# Editing a minibinder for transmembrane protein 254

The target is transmembrane protein 254 from Branchiostoma.

Target sequence: MAAPMAGGEPFFRRASPFWMSFITVGFTIFGFAVYAPQSVPWYMLGPVGTLTQHLIKNYPAQLYKGFWVAWGIHTVEAVIAAILTGVKNIGGVTRLKWIVQTQLFGLASLYMLILYKPKAKAS

Starting binder: SPFFFYPNQAFAAAFLKDIGLSPKEQKIAMKAFIKYQKKLVKMLNGEDDDDDDDEEYEEDEDFEYPVEDLPLIALLLALHALPVQIIANP

Modelled complex:
């Protein structure tokens, strides 16, 4: 017997493994550039490492600001996911899955919820 | 931006193609993305934006999605370009 779903539609779709990996790696590199730049041998990362090293040396305040703006944008998107799941009658654990996935992966998660067409609302 | 990490328009085009929009839908979303990116950069610089583009999007029978969803996705995608713009404009 499947566990009961509160609130309605059980629609959930996991974000693409490619986009999840790309975003995870990008935020990890970005975080190291901001908070632990000496922990990474940037010279071994080719042109990406060279550019990042230049930014660390010359524009550390901008890196810090950009890093947290990126997380702030993900938080805004997670709020939109919370609103859309409510509007589209997605509740319970499924709603939580959407909010968490969107907080971590932003638009790579949220676009699927935006484009989802719910069936007629069950009251 | 001359930075390797986040060429904004190439990234946006790749994302819009990957999420399964039709070519017509991609074109509309990309046009909206460029508009929103310009508005956000002007707002970041404290400039007034008096370029009011009231262009309404026409629905096409070939669209898989409501036409109003395309500008929303484009706006959110343009927001993701902000960190790159902050880094590129010290």
């Amino acid at each position: 017997m499947a566990a009961p779903m509160a609130g309605g539609e059980p629609f959930f779709r996991r974000a693409s493994p490619f986009w999840m990996s790309f975003i995870t790696v990008g935020f990890t590199i970005f975080g190291f550039a901001v908070y632990a730049p000496q922990s990474v041998p940037w010279y071994m990362l080719g042109p990406v490492g060279t550019l990042t090293q230049h930014l660390i040396k010359n524009y550390p305040a901008q890196l810090y600001k950009g890093f947290w703006v990126a997380w702030g944008i993900h938080t805004v998107e997670a709020v939109i996911a919370a609103i859309l799941t409510g509007v589209k009658n997605i509740g319970g654990v499924t709603r939580l899955k959407w909010i968490v996935q969107t907080q971590l992966f932003g638009l790579a998660s949220l676009y699927m919820l935006i484009l989802y067409k719910p069936k007629a609302k069950a009251s | 931006s001359p930075f390797f990490f986040y060429p904004n328009q190439a990234f946006a085009a790749a994302f819009l193609k990957d999420i399964g929009l039709s070519p017509k839908e991609q074109k509309i979303a990309m046009k909206a993305f460029i508009k929103y990116q310009k508005k956000l950069v002007k707002m970041l610089n404290g400039e007034d934006d008096d370029d009011d583009d009231d262009e309404e999007y026409e629905e096409d029978e070939d669209f898989e999605y409501p036409v109003e969803d395309l500008p929303l996705i484009a706006l959110l995608l343009a927001l993701h370009a902000l960190p790159v713009q902050i880094i590129a404009n010290p």

All structures and binding outcomes here are computed rather than measured.

## 1. I19W

Does the I19W variant show enhanced affinity over the starting binder?

Prediction: No, diminished.

Binder I19, in the first helix, rests against target Y111. Tryptophan keeps that contact and reaches target L107, but its neighbours pay: binder F11 loses target W19, and binder F15 loses target L107 and A108. The larger ring probably crowds them. The starting binder remains the incumbent, the design to beat.

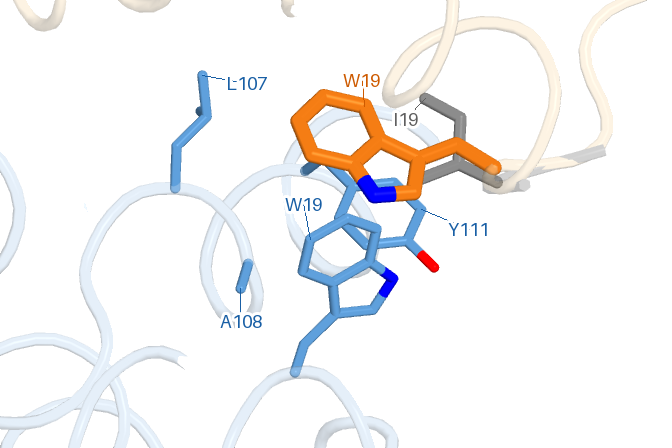
I19W beside target W19, L107, A108 and Y111, with the old side chain gray, the new one orange and target residues blue. Throughout, dashed lines are the polar contacts of just the one model drawn; some don't hold up in repeat predictions, and the text doesn't count them.

## 2. F3Y, D18Q, L77Y

Is the F3Y/D18Q/L77Y variant a stronger or weaker binder than the incumbent?

Prediction: A far weaker one.

In the incumbent, D18 hydrogen-bonds to target W19, third-helix L77 meets target L107, and F3 has no lasting partner. The variant cannot be placed reliably, so a disturbed hydrogen bond or an oversized tyrosine at 77 is only a guess.

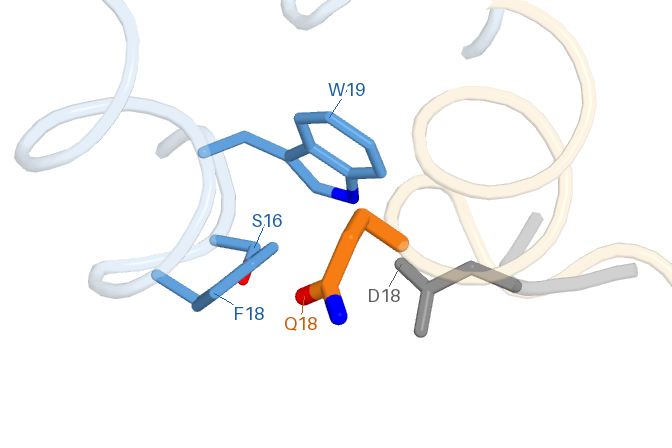
D18Q overlaid on the earlier pose, near target S16, F18 and W19.

## 3. F15R, I19W, D69V

After F15R, I19W and D69V, does the binder attach better?

Prediction: No, it attaches much less well.

Binder F15 normally nestles among target W19, L107, A108 and Y111, while binder D69 meets target I114 and L115. No dependable binding arrangement emerges. Charged arginine seems ill suited to F15's greasy surroundings, though I19W is already unfavorable alone.

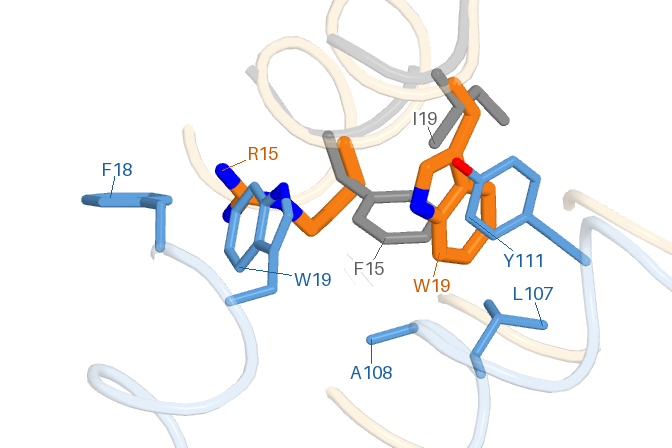
I19W and F15R overlaid on the earlier pose, with target W19, L107, A108 and Y111.

## 4. L76A, P83T, I87A

Are L76A, P83T and I87A together deleterious to binding?

Prediction: Yes, severely.

All three sit in the binder's third helix. L76 touches target L107, P83 covers target G66, V69, A70 and I73, and binder I87 meets target F30, L55 and L63. Two alanines and a polar threonine plausibly remove too much hydrophobic surface, but the variant's placement is uncertain.

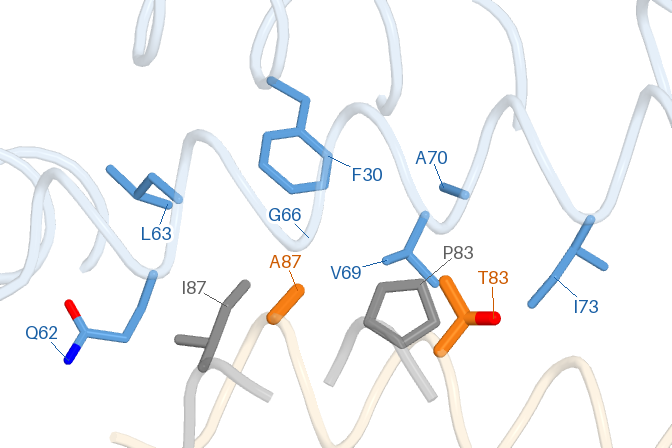
P83T and I87A among target F30, L63, G66, V69, A70 and I73.

## 5. Y65G

Does Y65G enhance affinity over the incumbent?

Prediction: No, affinity is comparable.

Binder Y65 leans on target L115 from a loop. Glycine gives up that contact, which suggests the ring is dispensable. The incumbent stays.

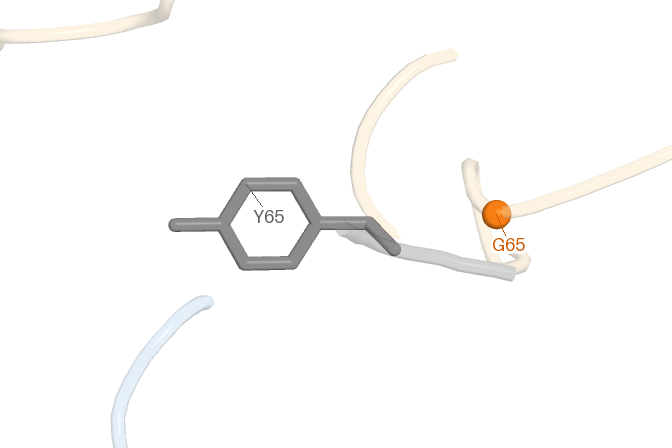
Y65G, with the old binder overlaid on the new pose.

## 6. P7L, D54E, P83V

Which better describes the P7L/D54E/P83V variant, a stronger binder or a weaker one?

Prediction: A stronger binder.

Binder positions 7 and 54 have no persistent target contact before or after. At 83, valine keeps target G66 and A70 and trades V69 and I73 for F30. It may fit this nonpolar patch better, and it restores a backbone hydrogen-bond donor to the helix, but its effect is not isolated. All three replacements carry forward.

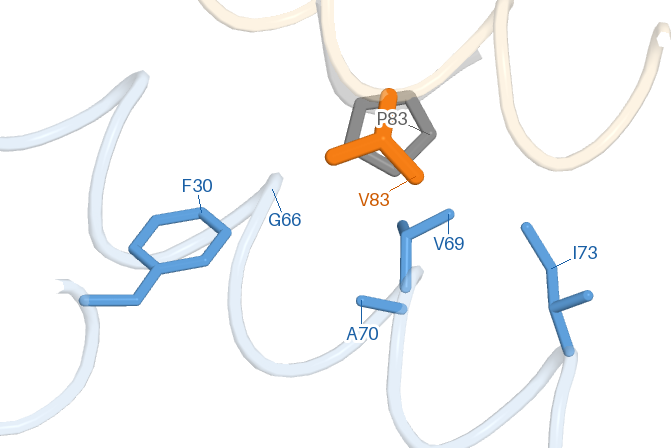
P83V beside target F30, G66, V69, A70 and I73.

## 7. H80F, N89S, P90Q

With H80F, N89S and P90Q, does the binder hold the target better?

Prediction: No, far less well.

Binder H80 lies against target I73 and hydrogen-bonds to target E77, whereas binder N89 and P90 only graze the area around target Q62. Phenylalanine cannot make that bond. This is a plausible cause, though there is no trustworthy modelled complex to confirm it.

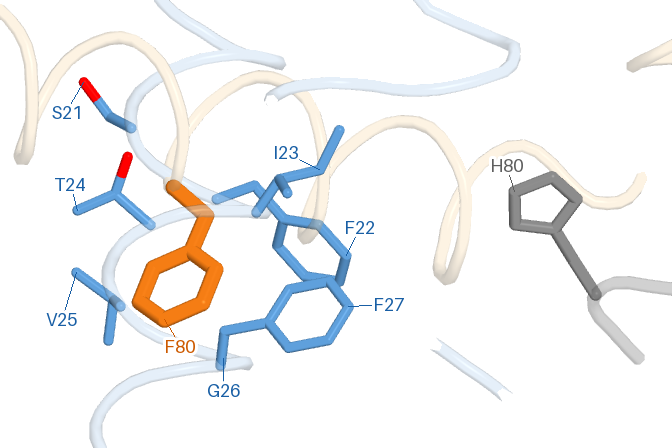
H80F overlaid on the earlier pose, with target S21 through F27.

## 8. I19L, L76Q, N89D

Does combining I19L, L76Q and N89D harm binding?

Prediction: Yes, greatly.

Binder I19 and L76 contact target Y111 and L107 respectively, and binder N89 brushes target Q62. Polar glutamine may be a poor partner for L107, but with the variant's position unresolved, the other replacements could share the blame.

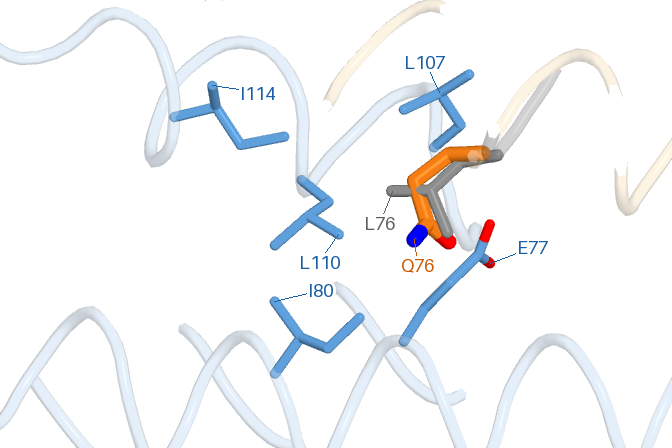
L76Q near target E77, I80, L107, L110 and I114.

## 9. F5T

Does the F5T variant have higher affinity than the incumbent?

Prediction: No, comparable.

Neither phenylalanine nor threonine at this first-helix position engages the target consistently, which fits the unchanged outcome. The incumbent is retained.

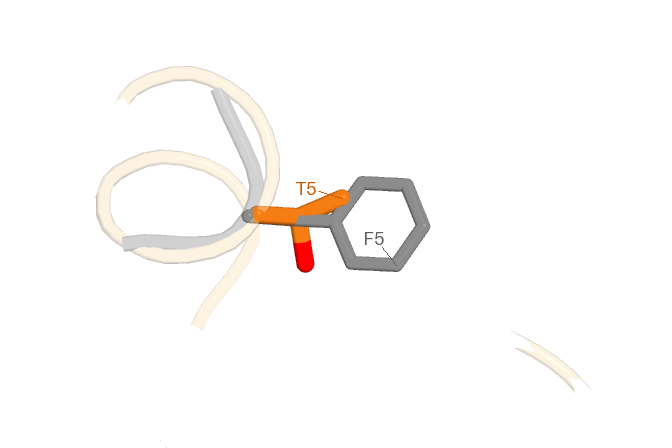
F5T on the binder.

## 10. K38E, D69Y, V83P

Do K38E, D69Y and V83P make a stronger binder or a weaker one?

Prediction: A weaker one.

Restoring proline at binder 83 swaps target F30 for I73, and tyrosine at 69 keeps target I114 but loses L115. Position 38, in the second helix, stays out of contact. New contacts elsewhere with target L51, G66 and V69 do not compensate. This supports a preference for valine at 83 without proving it.

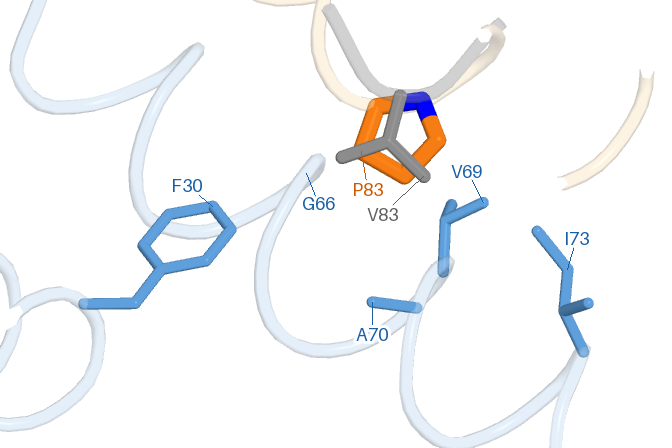
V83P beside target F30, G66, V69, A70 and I73.

## 11. F11I, L76F, L79V

Is attachment better after F11I, L76F and L79V?

Prediction: No, the variant attaches less well.

Isoleucine at binder 11 loses the ring's contacts with target W19 and F22. Phenylalanine at 76 extends beyond target L107 to E77, I80, L110 and I114, and valine at 79 retains target I73. Binder I87 also loses target L63. The lost aromatic packing may outweigh the broader reach at 76.

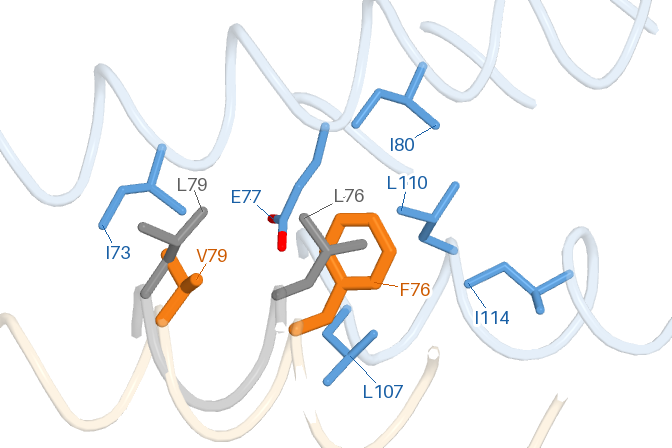
L76F and L79V with target I73, E77, I80, L107, L110 and I114.

## 12. F15I, D69E, L72F

Is the F15I/D69E/L72F combination deleterious to binding?

Prediction: Yes, deleterious.

Isoleucine at binder 15 keeps target W19 but loses L107, A108 and Y111. Glutamate at 69 exchanges target L115 for a salt bridge to target K117, and phenylalanine at 72 adds target I80. Those gains apparently cannot offset the losses, again suggesting that F15's broad ring matters.

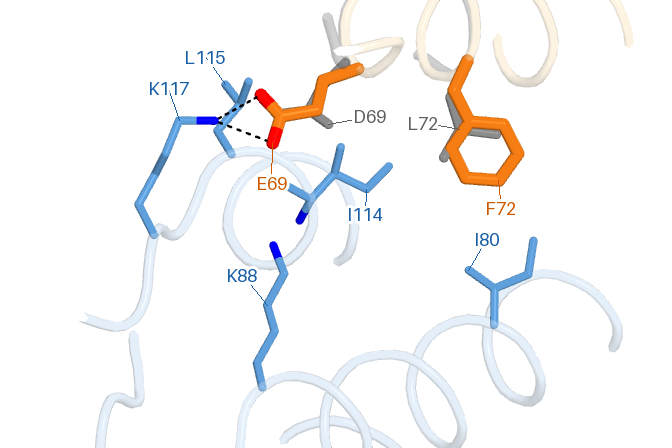
D69E and L72F near target I80, I114, L115 and K117.

## 13. I73M, I86Q, P90E

Do I73M, I86Q and P90E enhance affinity?

Prediction: No, it is sharply diminished.

Binder I73 sits against target I114 and L115, binder I86 meets target K65 and V69, and binder P90 skims target Y59 and Q62. The variant finds no convincing placement. Replacing branched hydrophobic side chains with flexible methionine and polar glutamine may loosen the third helix's fit.

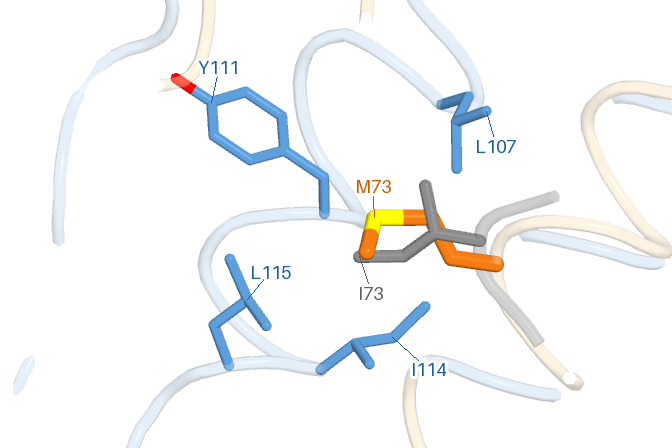
I73M beside target L107, Y111, I114 and L115.

## 14. Y6E

Is the Y6E variant a stronger or weaker binder than the incumbent?

Prediction: A stronger binder.

Neither residue at this first-helix position holds a target contact, so contacts do not explain the gain. Glutamate near a helix's start can stabilize it, which might help here. Y6E joins the incumbent.

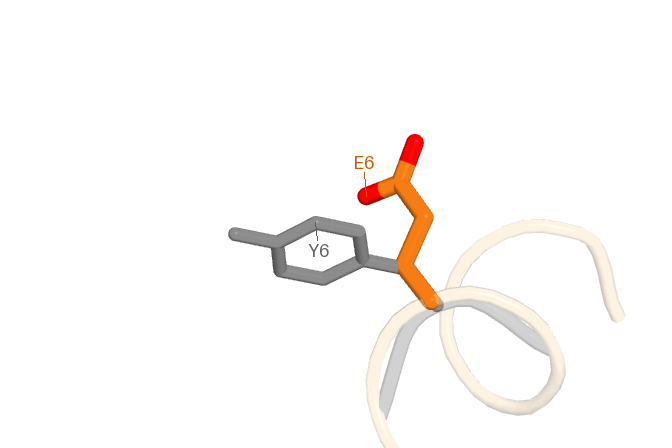
Y6E on the binder.

## 15. F15R, L77V, I87V

Does the binder attach better with F15R, L77V and I87V?

Prediction: No, much less well.

Binder F15 and L77 share target L107, and binder I87 reaches target F30, L55 and L63. Arginine again brings charge to a hydrophobic site, while both valines shorten nonpolar side chains. Any of these could contribute, and the modelled geometry is too doubtful to say which.

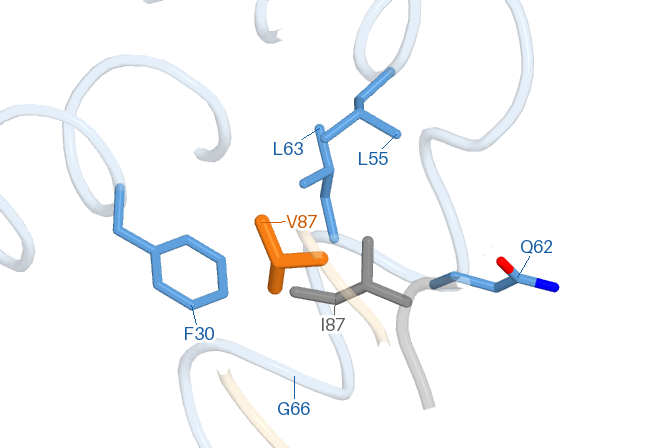
I87V near target F30, L55, Q62, L63 and G66.

## 16. F5T, F63L, P71D

Are F5T, F63L and P71D detrimental to binding?

Prediction: No, they are advantageous.

None of these binder positions keeps a target contact before or after, but binder I73 gains target Y111. Removing proline at 71 might adjust the third helix. F5T alone is neutral in an earlier background, hinting at the other two replacements or a combined effect. All three carry forward.

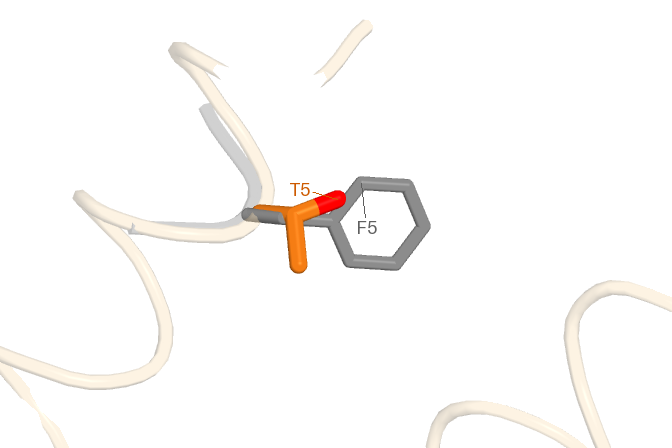
F5T on the binder.

## 17. Y65N

Does Y65N show enhanced affinity over the incumbent?

Prediction: No, comparable.

Binder Y65 now touches target L115 and K117, and asparagine keeps only L115. As with glycine, the loop seems to tolerate losing its ring. The incumbent keeps tyrosine.

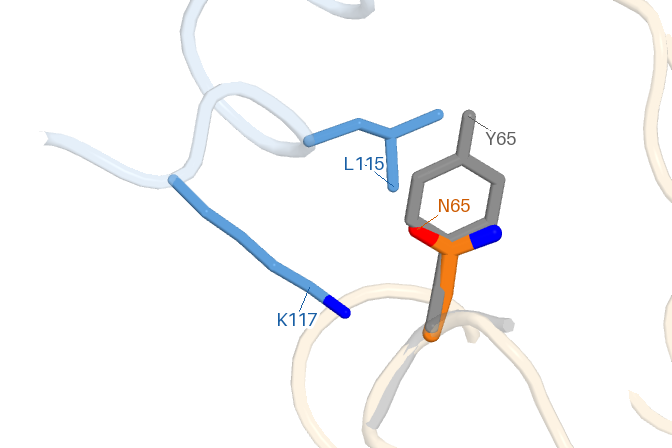
Y65N beside target L115 and K117.

## The resulting design

The best design is variant 16, which carries F5T, Y6E, P7L, D54E, F63L, P71D and P83V. It is predicted to bind far better than the start, with a confidently modelled interface.

Final binder: SPFFTELNQAFAAAFLKDIGLSPKEQKIAMKAFIKYQKKLVKMLNGEDDDDDDEEEYEEDEDLEYPVEDLDLIALLLALHALVVQIIANP

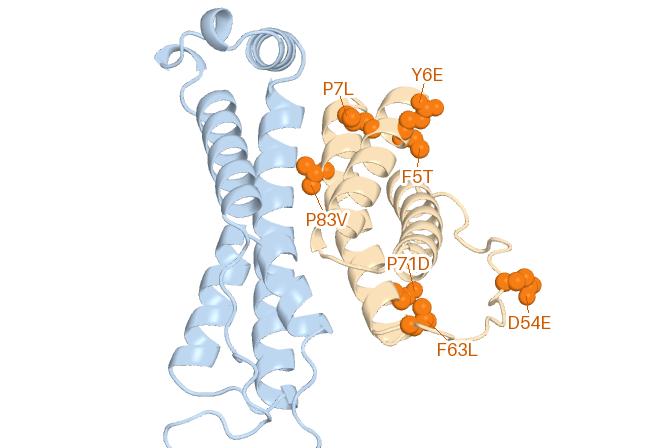
The final complex, with the target pale blue, the binder pale orange and side chains that differ from the start as orange spheres.

## What this target wants

The predictions favor two largely hydrophobic helical faces. On the binder's first helix, that means aromatic F11 and F15 around target W19, D18 hydrogen-bonding to that tryptophan, and modestly sized I19 against target Y111.

On the third helix, they favor aliphatic binder residues: L72 and I73 against target I114, L76 and L77 against target L107, and L79, V83, I86 and I87 along the surface from target I73 to F30 and L55. Binder H80 supplies a polar partner for target E77.

Binder loop position 65 is tolerant, and replacements outside the interface can improve predicted binding. The predictions argue against tryptophan at 19, losing the rings at 11 or 15, removing the hydrogen bond at 80, and shrinking the third helix's nonpolar contacts or making them polar. Only the first of these warnings rests on a single replacement; the others are inferred from combinations.